Engineer: The target is a recombinase from Halochromatium, possibly a single domain of it: MMLGPEQLSPEQIEKDNERLLSAFEQWLGDAGLSEATVDRHVTNISFFLEHFLQYYDAVDARNGAEYVAEFLGDWFIRKAMWSSEASIKGNAASLKKFYAFLAERGEVEQQVVKDLNQTIKAGMPLWLESMRRYMDLDEDEW

The starting antibody Fv, numbered sequentially along each chain, is: VH: QVQLLESGAELARPGASVKLSCKASGYTSEDVTDQWVRQRPGQGLEWIGAIIPDIGFKRYSQKFKGKATLTADTSSSTASMQLSSLASEDSAVYYCARQVRVKDYWGQGTSVTVSS VL: DIQMTQSPSSLSASLGGKVTITCKANQDINVVVAWYQHKPGKGPRLLIYYNDKLVSGISSRFSGSGSGRDYSFSISNLEPEDAATYYCLQFDGQTYTFGGGTKLEIK

Co-folded model of the target and the binder:
């Protein structure tokens, strides 16, 4: 062995993310979702792929599902000025759709989708509590 | 407390550009968002856009795309907004704000006057 | 961008009274709404965030509520210092939009 890693460069990841987001948008539209709903999901996934997964290291979208707990439970809460219990739930729904889309294309295994769904189910109560704690931190705790 | 030091009043001719700045002091964090708002004479507040300095994420109101350009310098804690192709309707008081967690801090406003 | 209709555009009320201001979105939105006070010559002041949460240090005379398209903001036991223009601000997942404002006069 072996072939070198099948890892994309940061520039390749950026270009690939643009293609994936466009394909995802089309996929959502073909499913009959309204323009507003499509836009909301695409916006959520764009933030995850283009900002979060690139923040510490360049991470390929296909490897991103393992980082969802870090995203929804910490990074999104701190970085997104619009973070809320509702937007955490909305982003979770978008992530489920996105990884289902990737699995349908054969780009991730179905087990990735199953593991993601379980991570979201188990983590959601903790992420919402973290959001509530973050909202309760004020000038006295900074 | 966070304090915002805004650049001074601007007088400009139509078609010119101006750059407004807003320097934050008193609190340092990577987890902040800077926002810009204006108020034209006799009108309500208008949201222009926001930037997350740490990651360079920007959003603009549709009305201000192409008009406003937001930048930030985290080393100096300074947010800037360039307004281009100024017209009389851009005469207004412009506010900057810094959001830290669930609190925000506002400047007193910078007047921009566009006259022939 | 989402449009917010804020009502009324102005009102006058007596000291010690109560007022309620409303904002209505023109679309069903999964919204987070904030309420601001603005006085001439000063920057806006955040009073309520995430629909109904009071900012630390702000009087409990201010309150907010609402969901879906319809949001309300109330001031009880009105004081002279409450004379100001009040704005709702909403986030639609991409951008923020202010309501048109409500000018409150205290008689």

Analyst: All structures and binding effects here are model predictions, not experimental findings.

Engineer: What happens with light Y50T/Y96L?

Analyst: The pair is predicted to be tolerated, and the starting design remains the running best. In CDR-L2, Y50 hydrogen-bonds to the backbone of target S83 and rests against M131 and M135, while threonine makes no lasting contact. In CDR-L3, leucine takes over from Y96 against target M81. New contacts, heavy I52 with target F47 and light Q94 with target R40, may offset the loss.

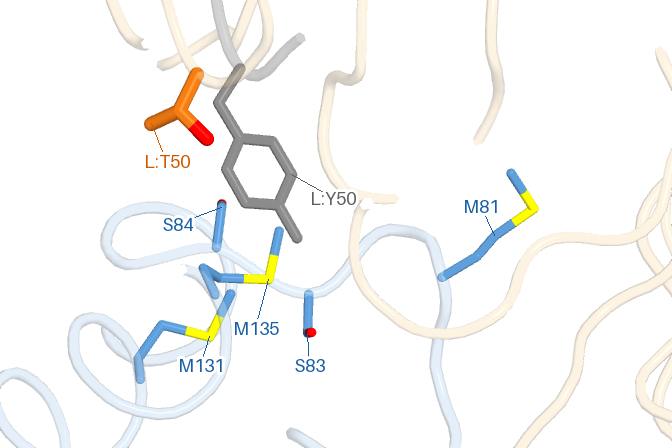
Light Y50T near target S83, M131 and M135, with the old side chain gray, the new one orange and target residues blue. Dashes in these pictures mark polar contacts in a single prediction; the text follows the consensus of the predictions, so the two can differ.

Engineer: And light F91S, in CDR-L3?

Analyst: This is expected to enhance affinity and becomes the running best. The phenylalanine lies against W82 in a target loop, which serine only grazes. Light Y50 gains contact with target S84 and heavy I52 with target F47, while light Q94 loses its hydrogen bond to target D39. Removing a bulky ring may let the neighbouring loops settle, though the contacts do not clearly explain the gain.

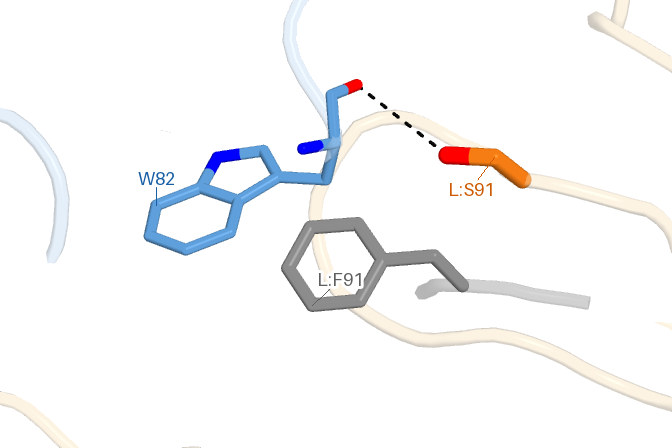
Light F91S beside target W82.

Engineer: How does heavy F57L fare?

Analyst: It is a poorer predicted binder and is set aside. In CDR-H2, F57 meets the target's helical F47 and H51 and its loop residue W82. Leucine reaches the same residues, but heavy I52 leaves target F47 and heavy E30 loses its backbone hydrogen bond to target K79. A flat ring probably fits this aromatic cluster better than a branched chain.

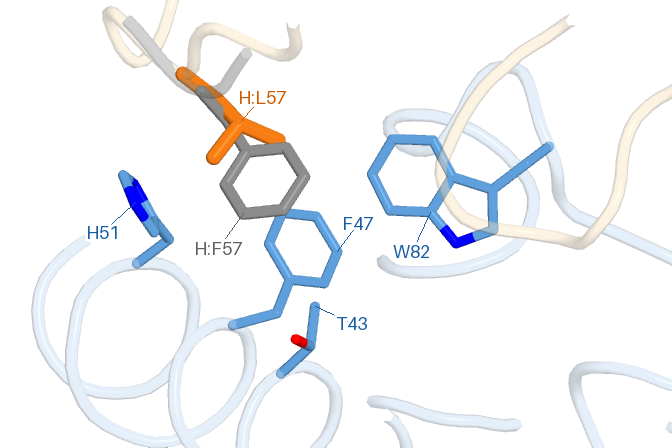
Heavy F57L among target F47, H51 and W82.

Engineer: What about heavy V102P, in CDR-H3?

Analyst: It is predicted to be advantageous and joins light F91S in the running best. Valine contacts target M135, whereas proline just brushes L137. The more telling change is next door: heavy R101 leaves target L137, meets M81 and hydrogen-bonds to the backbone of I77 and A80. Proline restricts the backbone, so it may hold the loop in a shape that aims the arginine at those groups.

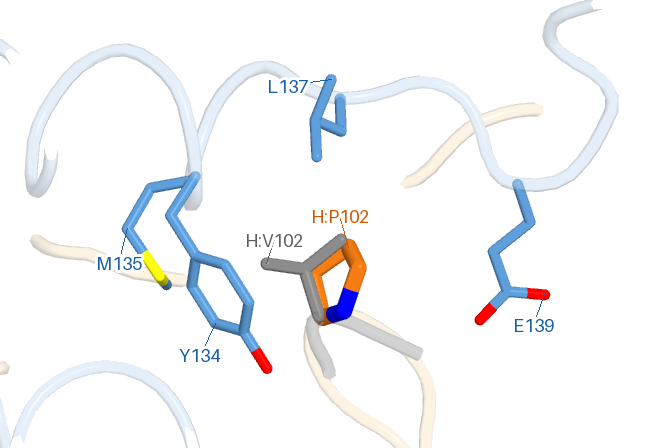
Heavy V102P near target M135 and L137.

Engineer: Suppose heavy F57L is combined with light Y49D.

Analyst: The combination is expected to reduce affinity, so neither is kept. Leucine retains the aromatic partners of F57. Framework residue Y49 lies against target M135 and hydrogen-bonds to its backbone, while the short, charged aspartate hardly reaches it. Heavy R101 also loses its bond to target I77. F57L was already unfavourable alone, so the effect of Y49D is unclear.

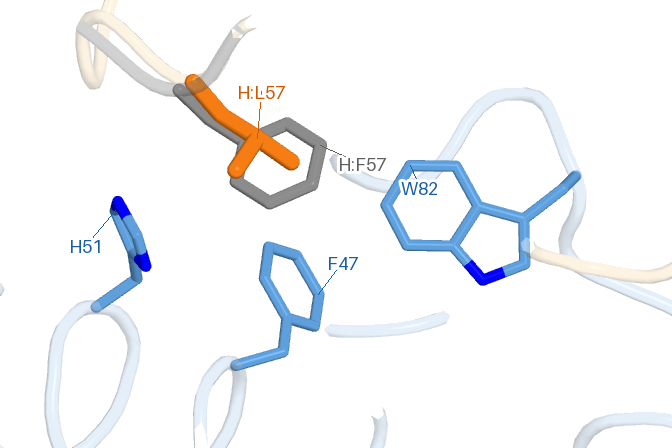
Heavy F57L with target F47, H51 and W82.

Engineer: What does heavy R101L do?

Analyst: It is predicted to be severely damaging and is rejected. The arginine hydrogen-bonds to the backbone of target I77, A80, M81 and S83 and to the S83 side chain, and lies against M81 and Y134. Leucine touches M81 and M135 but has no side-chain donor, which probably leaves backbone carbonyls without a partner. Light Y96 also loses its bond to the backbone of target W82.

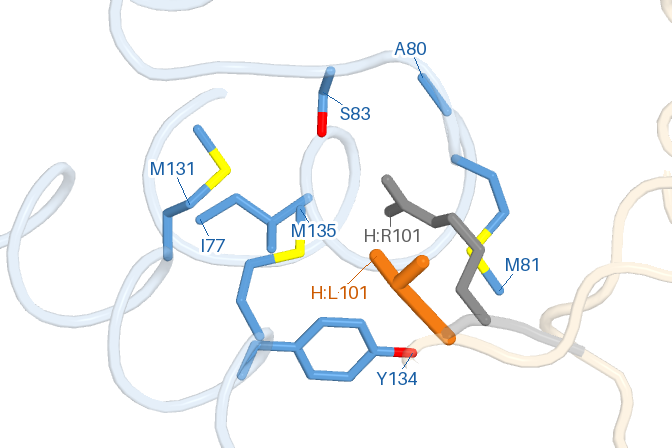
Heavy R101L near target I77, A80, M81, S83 and Y134.

Engineer: And heavy Q35F, in CDR-H1?

Analyst: Predicted binding is about the same, so the running best stands. Glutamine touches target M81, while phenylalanine finds no consistent partner, and light Y96 disengages from target W82. These contacts appear dispensable here.

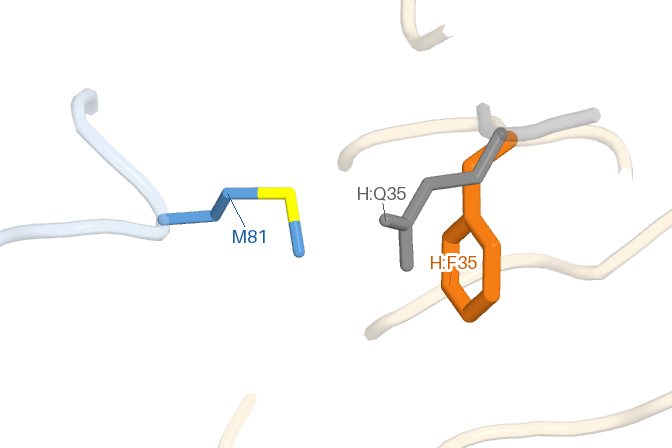
Heavy Q35F beside target M81.

Engineer: How does heavy F57L do alone, now that heavy P102 is present?

Analyst: It is again expected to reduce affinity and is dropped. Leucine still meets target F47, H51 and W82, but the bonds from heavy E30 to target K79 and from light Y96 to target W82 disappear, as does heavy Q35's contact with target M81. Keeping the same neighbours evidently does not guarantee the same fit.

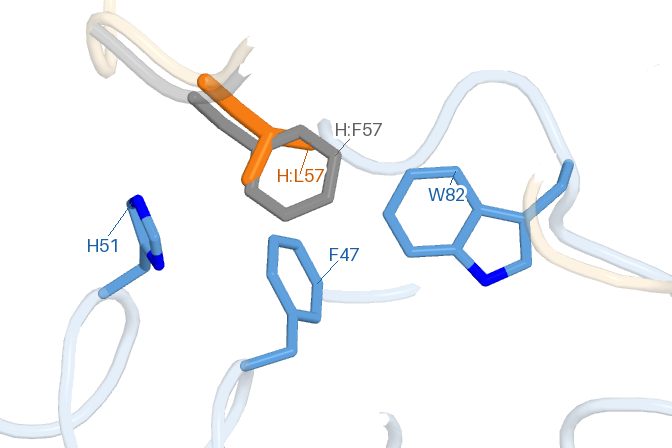
Heavy F57L against target F47, H51 and W82.

Engineer: What comes of heavy I55T/Q99I?

Analyst: Together they are predicted to be tolerated, without displacing the running best. In CDR-H2, I55 spans target F47, H51, Y55 and W75, and the smaller threonine keeps only Y55 and W75. In CDR-H3, isoleucine replaces glutamine against target M81. That nonpolar pairing might compensate, but the two effects cannot be separated.

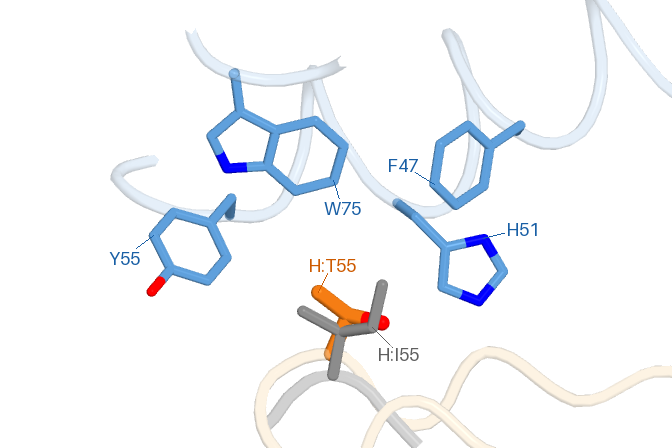
Heavy I55T near target F47, H51, Y55 and W75.

Engineer: And heavy Q35W/R101T?

Analyst: Expected affinity is essentially unchanged, and the pair is not adopted. Threonine touches target Y134 and M135 but gives up the arginine's hydrogen bonds. Tryptophan keeps position 35 against target M81, and heavy framework residue W47 joins it there, so added packing may balance the lost bonds.

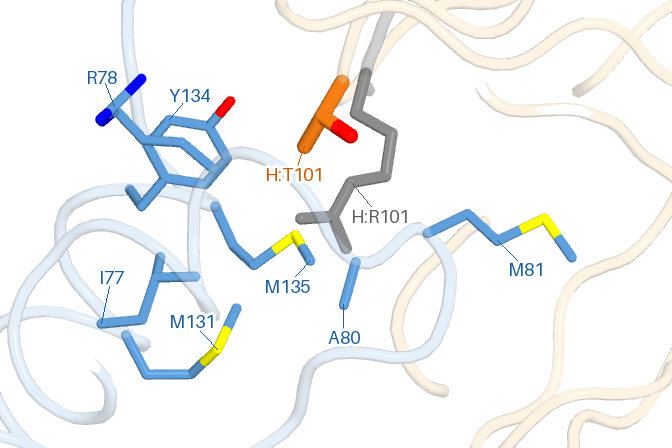
Heavy R101T near target I77, A80, M81, Y134 and M135.

Engineer: What about heavy R101T by itself?

Analyst: That is a poorer predicted binder, so arginine stays. Threonine again contacts target Y134 and M135 and seems too short to bond with the backbone from I77 to S83. A new backbone bond from light D92 to target R40 does not make up for it. The comparison suggests that heavy Q35W was compensating in the paired design.

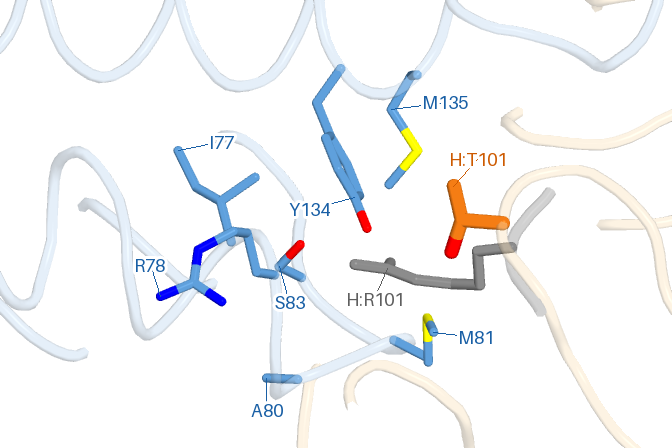
Heavy R101T with target I77, A80, M81, S83, Y134 and M135.

Engineer: How does light Y50H compare?

Analyst: It is predicted to be neutral and is not carried forward. Histidine, also a polar ring, preserves the contacts with target S84 and M135 and hydrogen-bonds to the backbone of S83 instead of E85. Light K53 loses a salt bridge to target D136, apparently at little cost.

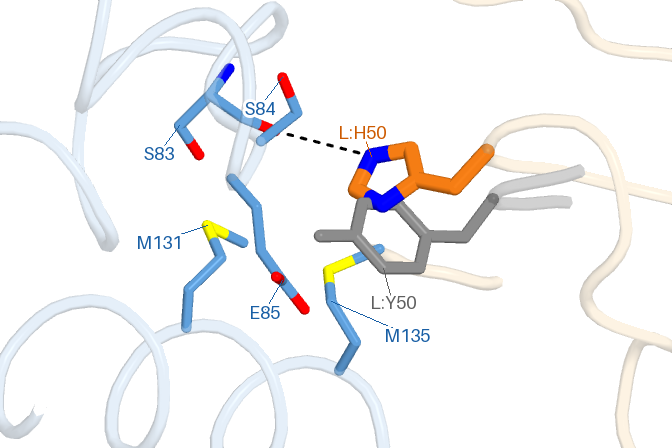
Light Y50H near target S83, S84, E85 and M135.

Engineer: What follows from heavy R101K/K103R?

Analyst: This design is a better predicted binder and becomes the running best. Lysine keeps the hydrogen bonds to S83 and to the backbone of I77 and A80 on the target, and adds M135 to its contacts with M81 and Y134. R103 lies against target E139 as the lysine did, and heavy P102 now meets target M135. A long, positive donor appears to suit position 101, but neither mutation can be credited alone.

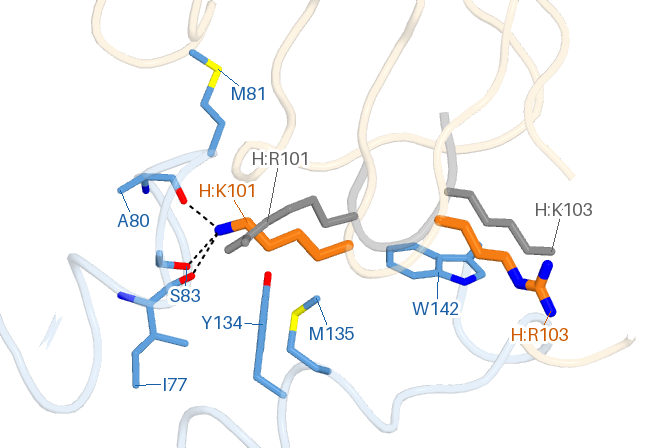
Heavy R101K/K103R, with target I77, A80, M81, S83, Y134 and M135.

Engineer: And heavy Y27N with light V32Y?

Analyst: They are predicted to be tolerated, leaving the running best as it is. In CDR-H1, asparagine gives up Y27's contact with W142 at the target's C-terminus. In CDR-L1, valine skims target S84, and tyrosine only skims S84 and M81. Both positions seem peripheral.

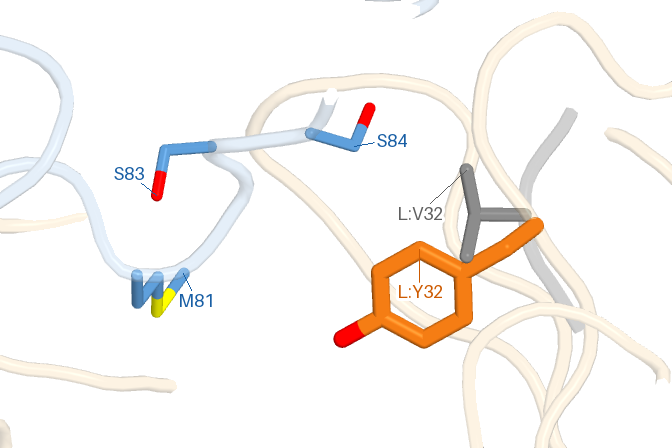
Light V32Y near target M81 and S84.

Engineer: What happens with heavy F57I?

Analyst: It is expected to reduce affinity and is discarded. Isoleucine keeps target F47 and H51 but loses W82, and heavy I55 slips off target H51. As with leucine, hydrophobicity alone seems unable to replace the ring.

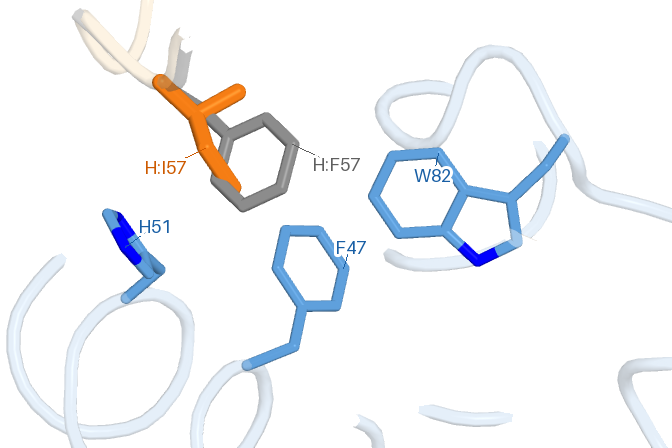
Heavy F57I among target F47, H51 and W82.

Engineer: And heavy F57R?

Analyst: It is predicted to be damaging, so phenylalanine stays. Arginine contacts target F47 and H51 and adds a hydrogen bond to the backbone of T43, but it loses W82. Light Q94 also lets go of W82 and loses its own bond to T43, so the new bond may merely replace an existing one.

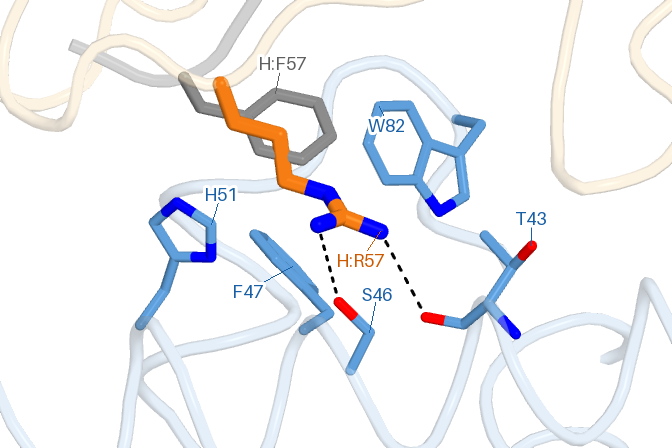
Heavy F57R near target T43, F47, H51 and W82.

Engineer: Which design is best overall?

Analyst: The one carrying light F91S and heavy R101K/V102P/K103R. It is a far better predicted binder than the start, and its interface is modelled with confidence: VH: QVQLLESGAELARPGASVKLSCKASGYTSEDVTDQWVRQRPGQGLEWIGAIIPDIGFKRYSQKFKGKATLTADTSSSTASMQLSSLASEDSAVYYCARQVKPRDYWGQGTSVTVSS VL: DIQMTQSPSSLSASLGGKVTITCKANQDINVVVAWYQHKPGKGPRLLIYYNDKLVSGISSRFSGSGSGRDYSFSISNLEPEDAATYYCLQSDGQTYTFGGGTKLEIK

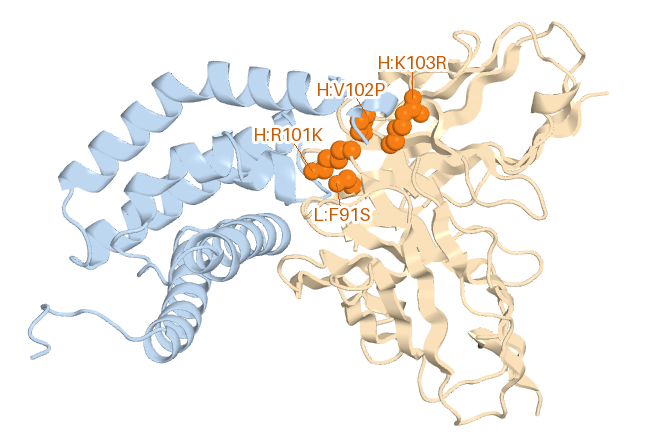
The final complex, with the target pale blue, the binder pale orange and side chains that differ from the start as orange spheres.

Engineer: What does this target want from a binder?

Analyst: The predictions favor an aromatic ring at heavy 57 against target F47, H51 and W82, and a long, positive donor at heavy 101 for the backbone around target I77 and A80. They also favor proline at heavy 102 and a small side chain at light 91. Arginine at heavy 103 is supported only together with K101.

Target M81 is enclosed by heavy T33, W47, A50, Q99 and K101 and light Y96. Acidic heavy D31 and D54 complement the target's basic R78 and K79, though neither was varied. Heavy 27, 35, 55 and 99 and light 32, 50 and 96 appear more permissive, mostly on evidence from paired mutations. The predictions argue against leucine, isoleucine or arginine at heavy 57, and against leucine or an uncompensated threonine at heavy 101.